The target is an Hpt domain-containing protein from an unclassified Psychrosphaera, with this sequence: MAIDGISQIDGFDTGLGIKNCMDDESLYLSIVGMYVTQLKQNVIDLQAQFDLSDWESYGKTCHSIKGASASVGAVKIQQESSVLEAAGKNSDELTISDLHNEFLQLLSTTYEALESL

We start from this 74-residue minibinder: SLEELVEGLEKAATRHPSPLALDAVREVKRLAAAGDLDGIARHVERKLREFGPAEAMFKPHAETFLRKVNELRQ

Structure prediction before any mutation:
């Protein structure tokens, strides 16, 4: 069902995610559903911010992704968003340009996998 | 335990910060130090009514926290 399916997604630690949800599986599943919705909007926002070279907003969007990823145990996205958050804060456009497309692909692949469950 | 629940709520507010979420946790911690479970429940119920879009990701954590606090009160 949903927990076992989520555990099969690369970069998810559902044990950590459930622990971060007070050991409550129902809360965890609710938060995962909200995560899917957030990631869809984040992909749109990050592309717009990248196109506008709005690195401050880019970093803030990555900060939000980092917090949501921590809650669900999406440790790979959490780690990559942390790098990009720092890059946005420092206006490090070379780092952002190097990672942007693969990061958006990771986000999109992730929410598609979660939706297929 | 109440201590574990408060820690979990505080960590959730750190992951999904907003002025209202952080304020709610600060007061919960004060009431928990006084052992005031009824005060915690009333405070969280009030804060849940004040939450808006900025608290969307935090709100389910606060709702679950309140349910578990109410179980301790029974």
């Amino acid at each position: 069902m949903a927990i076992d399916g989520i555990s099969q997604i690369d970069g998810f630690d559902t044990g950590l995610g459930i622990k971060n949800c007070m050991d409550d599986e129902s809360l965890y599943l609710s938060i995962v559903g909200m995560y899917v919705t957030q990631l869809k909007q984040n992909v749109i926002d990050l592309q717009a911010q990248f196109d506008l070279s709005d690195w401050e907003s880019y970093g803030k969007t990555c900060h939000s992704i980092k917090g949501a990823s921590a809650s669900v145990g999406a440790v790979k996205i959490q780690q990559e968003s942390s790098v990009l958050e720092a890059a946005g804060k420092n206006s490090d456009e070379l780092t952002i340009s190097d990672l942007h497309n693969e990061f958006l692909q990771l986000l999109s692949t992730t929410y598609e996998a979660l939706e297929s469950l | 335990s109440l201590e574990e629940l408060v820690e979990g709520l505080e960590k959730a507010a750190t992951r999904h910060p907003s002025p209202l979420a952080l304020d709610a946790v600060r007061e919960v911690k004060r009431l928990a130090a006084a052992g005031d479970l009824d005060g915690i429940a009333r405070h969280v119920e009030r804060k849940l009514r004040e939450f808006g879009p900025a608290e969307a990701m935090f709100k389910p954590h606060a709702e679950t926290f309140l349910r578990k606090v109410n179980e301790l009160r029974q």

The site is largely helical. In a target loop, M22 meets the binder's T64 and F65, and D24 forms a salt bridge with the binder's K68. The target's L27, I31 and M34 offer a greasy surface to the binder's fourth helix, while its N20, G67, A68, A70 and S71 receive the binder's R15 and H16. All structures and binding changes here are computed predictions, not observations.

We compare each mutant with the baseline, the best design so far. The first carries R15W, M57F, P60A and F65L, and is predicted to bind more strongly than the start. W15, in the first helix, covers the same patch as arginine without its hydrogen bonds. F57 reaches beyond the target's M34 to I31, Y35, Q38 and A68, while A60 only grazes the surface. L65 keeps hold of the target's M22, joined by the binder's L5 and L9. Broader nonpolar contact may explain the gain, though no edit is isolated. All four carry forward.

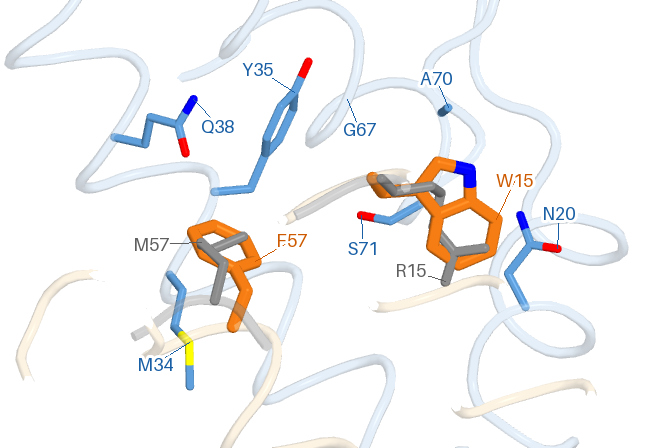
R15W and M57F, with old side chains in gray, new ones in orange, and target residues including N20, M34, Y35 and S71 in blue. Dashes in these pictures mark polar contacts in a single prediction; only those that persist from model to model count as bonds in the text.

Introducing H16F raises the predicted affinity. In this binder loop, the baseline's histidine rests on the target's A68 alone, and phenylalanine also covers S71. Such small side chains plausibly leave room for a nonpolar ring to lie close. H16F joins the baseline.

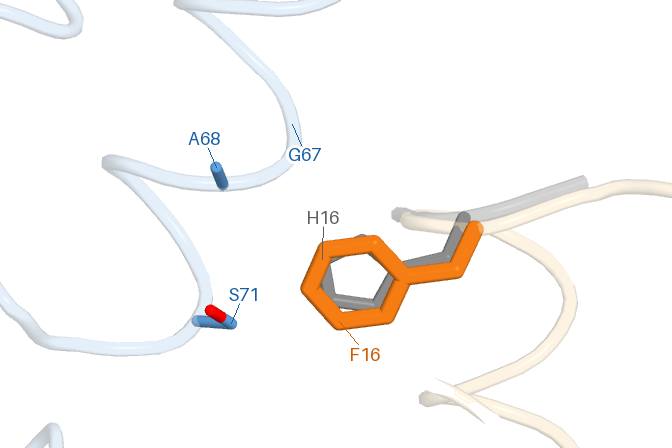
H16F beside the target's G67, A68 and S71.

In the mutant with L5G and A56M, modelled recognition of the target is poorer. M56 settles against the target's M34, but the binder's positions 5 and 65 slip off M22, and its R67 loses a salt bridge to the target's D24. The losses seem to outweigh the gain, and we keep neither edit.

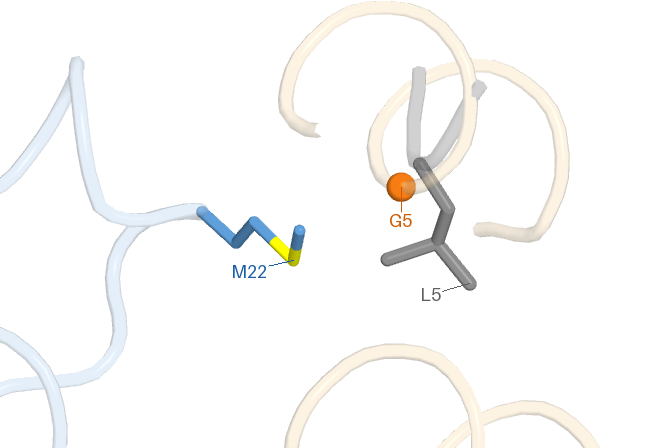
L5G near the target's M22.

Now F16Y, which weakens the predicted affinity. Tyrosine still lies against the target's A68 and S71, and even adds a hydrogen bond to S71. Perhaps that bond does not repay the cost of stripping water from the hydroxyl. F16 stays.

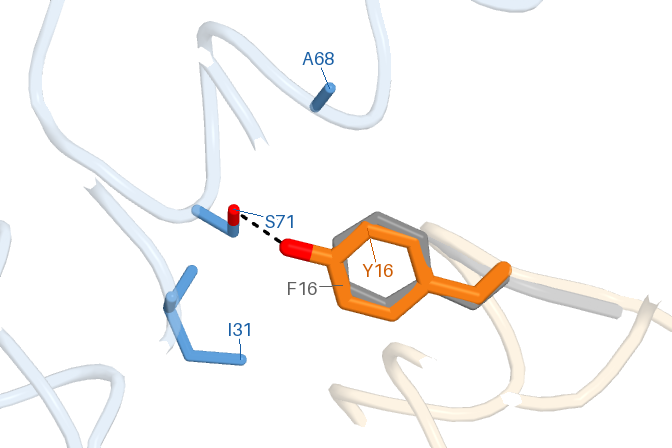
F16Y with the target's I31, A68 and S71.

What K11E and F57E produce is far weaker predicted binding. In the baseline, K11 hydrogen-bonds to the target's N20, and F57 nestles among its I31, M34, Y35 and Q38. The mutant cannot be placed reliably, so we have no new contacts to read. A charge in that mostly nonpolar patch is a likely cost, but either edit could contribute, and both are dropped.

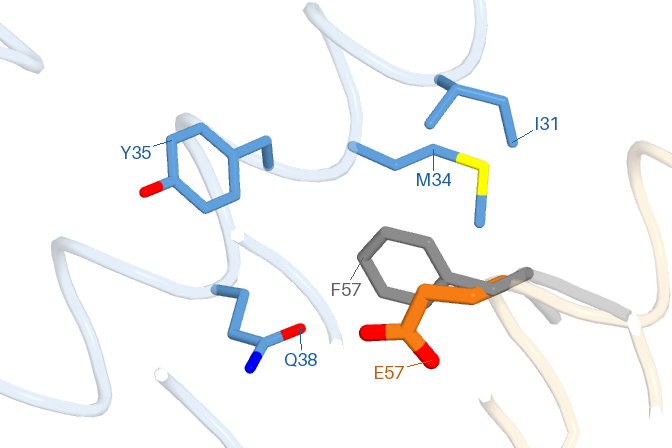
F57E with the target's I31, M34, Y35 and Q38.

Following T64V and L65N, the binder is expected to bind far more weakly. V64 touches the target's M22, D24 and L27, as threonine does. But the polar N65 hardly reaches M22, and although the binder's K68 moves in, its L5 and L9 let go. W15 also loses the target's A70. This suggests a wider loosening, and the baseline stands.

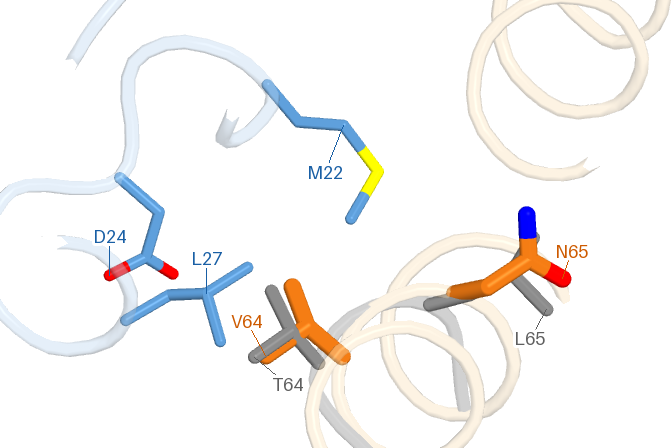
T64V and L65N by the target's M22, D24 and L27.

Next we assess L5W with T64L, and this mutant is predicted to bind far less strongly. Both larger side chains keep their partners, yet the binder's L9 and L65 lose the target's M22, and its H61 loses the target's I31. Extra bulk may be propping the surfaces apart. We discard both.

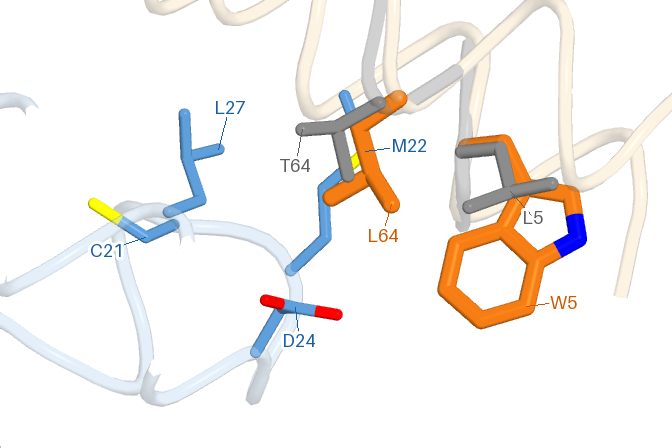
T64L and L5W around the target's C21, M22, D24 and L27.

Introducing T64H alone lowers the computed affinity. Histidine meets the same target residues as threonine, but the binder's L5 and L65 come away from M22, and its R67 loses the bridge to D24. A larger residue here seems to disturb its neighbours, so T64 remains.

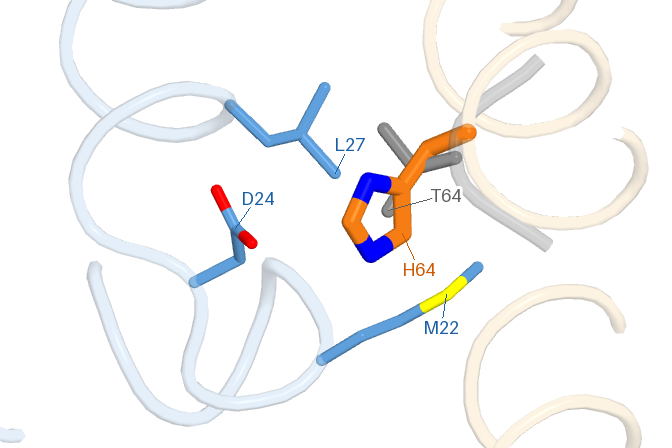
T64H facing the target's M22, D24 and L27.

With L5I, F16Y, L65K and R67Y, predicted recognition is far poorer. No dependable arrangement of the complex emerges. The edits put a charge where leucine meets the target's M22, remove an arginine that pairs with its D24, and repeat the tyrosine that was unfavorable alone. We cannot divide the blame, and none is kept.

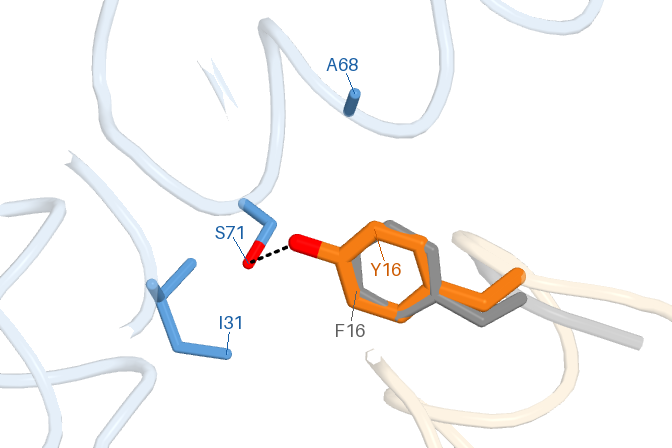
F16Y near the target's I31, A68 and S71.

Take F57H, which weakens the modelled affinity. Where phenylalanine spans the target's I31, M34, Y35 and Q38, histidine holds only M34. A smaller, more polar ring apparently fills this patch less well, and we retain F57.

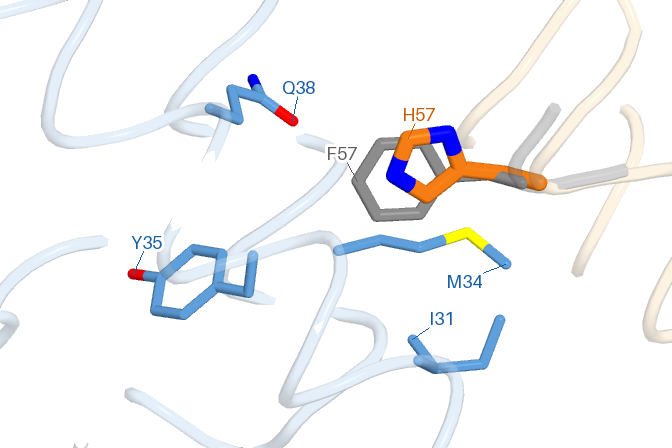
F57H beside the target's I31, M34, Y35 and Q38.

What A60P and V69F produce is much weaker computed binding. A60 skims the target's L27, I31 and M34, and proline rests on I31. Binder position 69 makes no lasting target contact either way. The contacts do not explain so large a loss, though strain within the binder is possible. Neither edit carries forward.

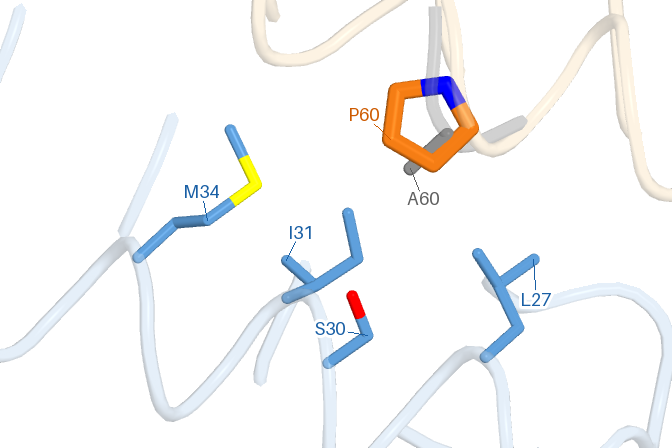
A60P with the target's L27, S30, I31 and M34.

Following W15F and H61F, the binder is predicted to bind more strongly. F61 keeps histidine's contacts with the target's C21, L27 and I31 and adds M22, all good company for a nonpolar ring. F15 gives up the target's G67 but keeps N20, A70 and S71. Elsewhere in the binder, K11 now leans on N20, while L5 eases off M22 and T64 off D24. We cannot credit either edit alone, and both enter the baseline.

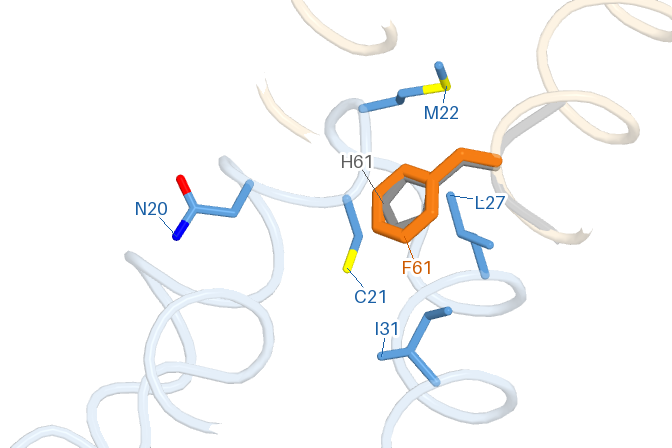
H61F among the target's N20, C21, M22, L27 and I31.

We assess R46E with N70D, and the mutant is expected to bind about as strongly as the baseline. These positions, in the binder's third and fourth helices, have no persistent target contact before or after, which may be why the charge changes are tolerated. The baseline is unchanged.

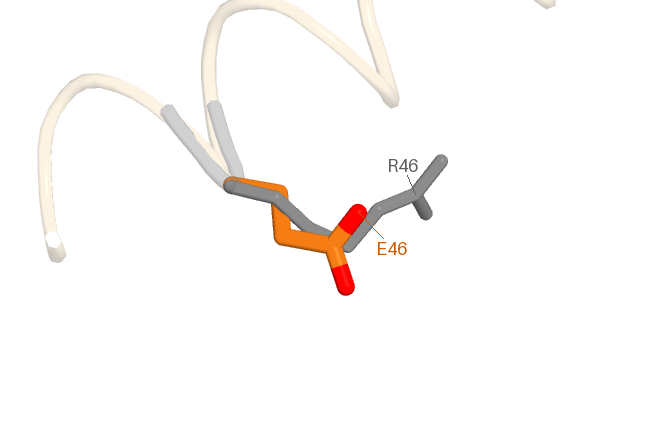
R46E, with no target residue near enough to draw.

Introducing L5F and F16T sharply lowers the predicted affinity. F5, like leucine, only brushes the target's M22. T16 gives up the ring's hold on the target's A68 and S71, and the binder's F57 loses the target's Q38. Threonine is probably too short for this job, though the pair is not separated. We keep neither.

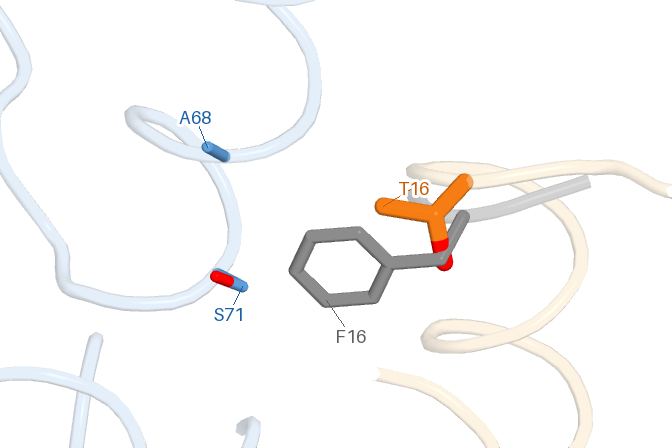
F16T opposite the target's A68 and S71.

In the mutant with A56M and F61L, computed recognition is far poorer. M56 again gains the target's M34, but L61 retains only M22 and L27, losing C21 and I31. Leucine is nonpolar too, so the ring's shape may matter, although A56M could share the blame. Both are set aside.

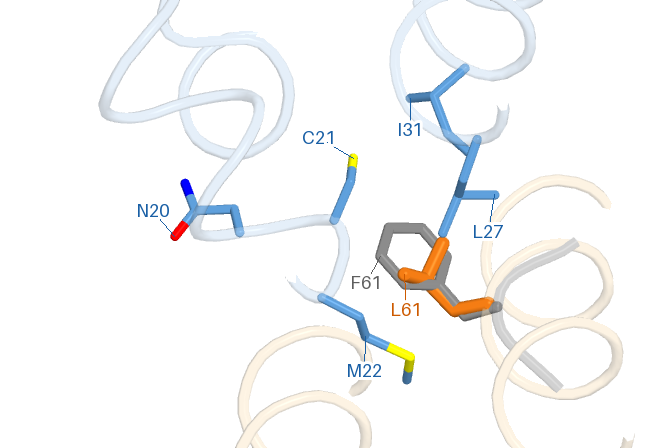
F61L with the target's N20, C21, M22, L27 and I31.

Consider L9V, F15Q, F57H and R67M, which together greatly weaken the predicted affinity. V9 still reaches the target's M22, but Q15 trades the target's N20 and A70 for G67, H57 again holds only M34, and M67 cannot form the salt bridge to D24. Several losses probably add up, and the baseline holds.

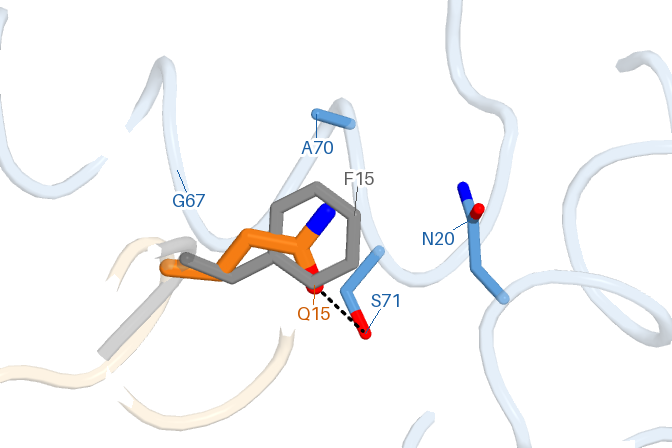
F15Q by the target's N20, G67, A70 and S71.

What F15Y, F57Y, F61K and R67Y produce is far weaker modelled binding. With no trustworthy placement of the mutant, we can only infer why. Hydroxyls and a charge arrive where plain rings meet the target, and the arginine partner of its D24 is gone. None of these is adopted.

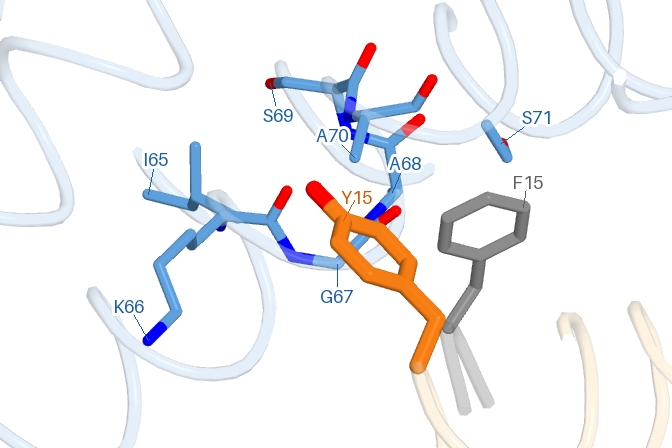
F15Y, with the mutant laid onto the baseline's pose, beside target residues I65 through S71.

Following L65G, the binder is predicted to bind about as strongly as before. Glycine scarcely reaches the target's M22, but the binder's K68 shifts onto it, and T64 regains the target's D24. These neighbours may compensate, so losing leucine's contact is unlikely by itself to explain the earlier mutants at position 65. With no clear gain, L65 stays.

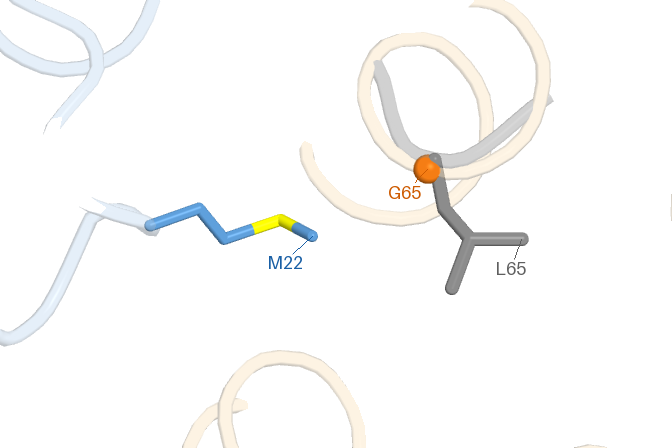
L65G next to the target's M22.

The best design overall is therefore the baseline reached with W15F and H61F. It differs from the start by R15F, H16F, M57F, P60A, H61F and F65L, and is predicted to bind far more strongly, through a confidently modelled interface.

Here is its sequence: SLEELVEGLEKAATFFPSPLALDAVREVKRLAAAGDLDGIARHVERKLREFGPAEAFFKAFAETLLRKVNELRQ

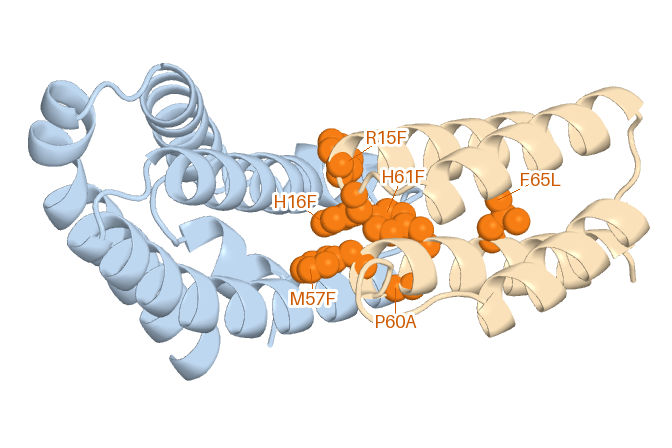
The whole final complex, with the target in pale blue, the binder in pale orange, and side chains that differ from the start as orange spheres.

So what does this target want? The predictions favor phenylalanine at four binder positions: 16 against the target's A68 and S71; 57 against I31, M34, Y35 and Q38; 61 against C21, M22, L27 and I31; and 15 against N20, A70 and S71. Single edits support 16 and 57, while 15 and 61 are only tested alongside other changes.

Around those rings, the favored binder keeps a nonpolar L9 on the target's M22, K11 hydrogen-bonded to its N20, and positive R67 and K68 paired with its D24. Binder positions 60 and 64 stay compact, as alanine and threonine, and 65 accepts leucine or glycine. The predictions argue against polar or charged replacements for the rings, even a tyrosine at 16 that adds a hydrogen bond, and against extra bulk at 64, where a side chain can keep its own contacts while its neighbours lose theirs.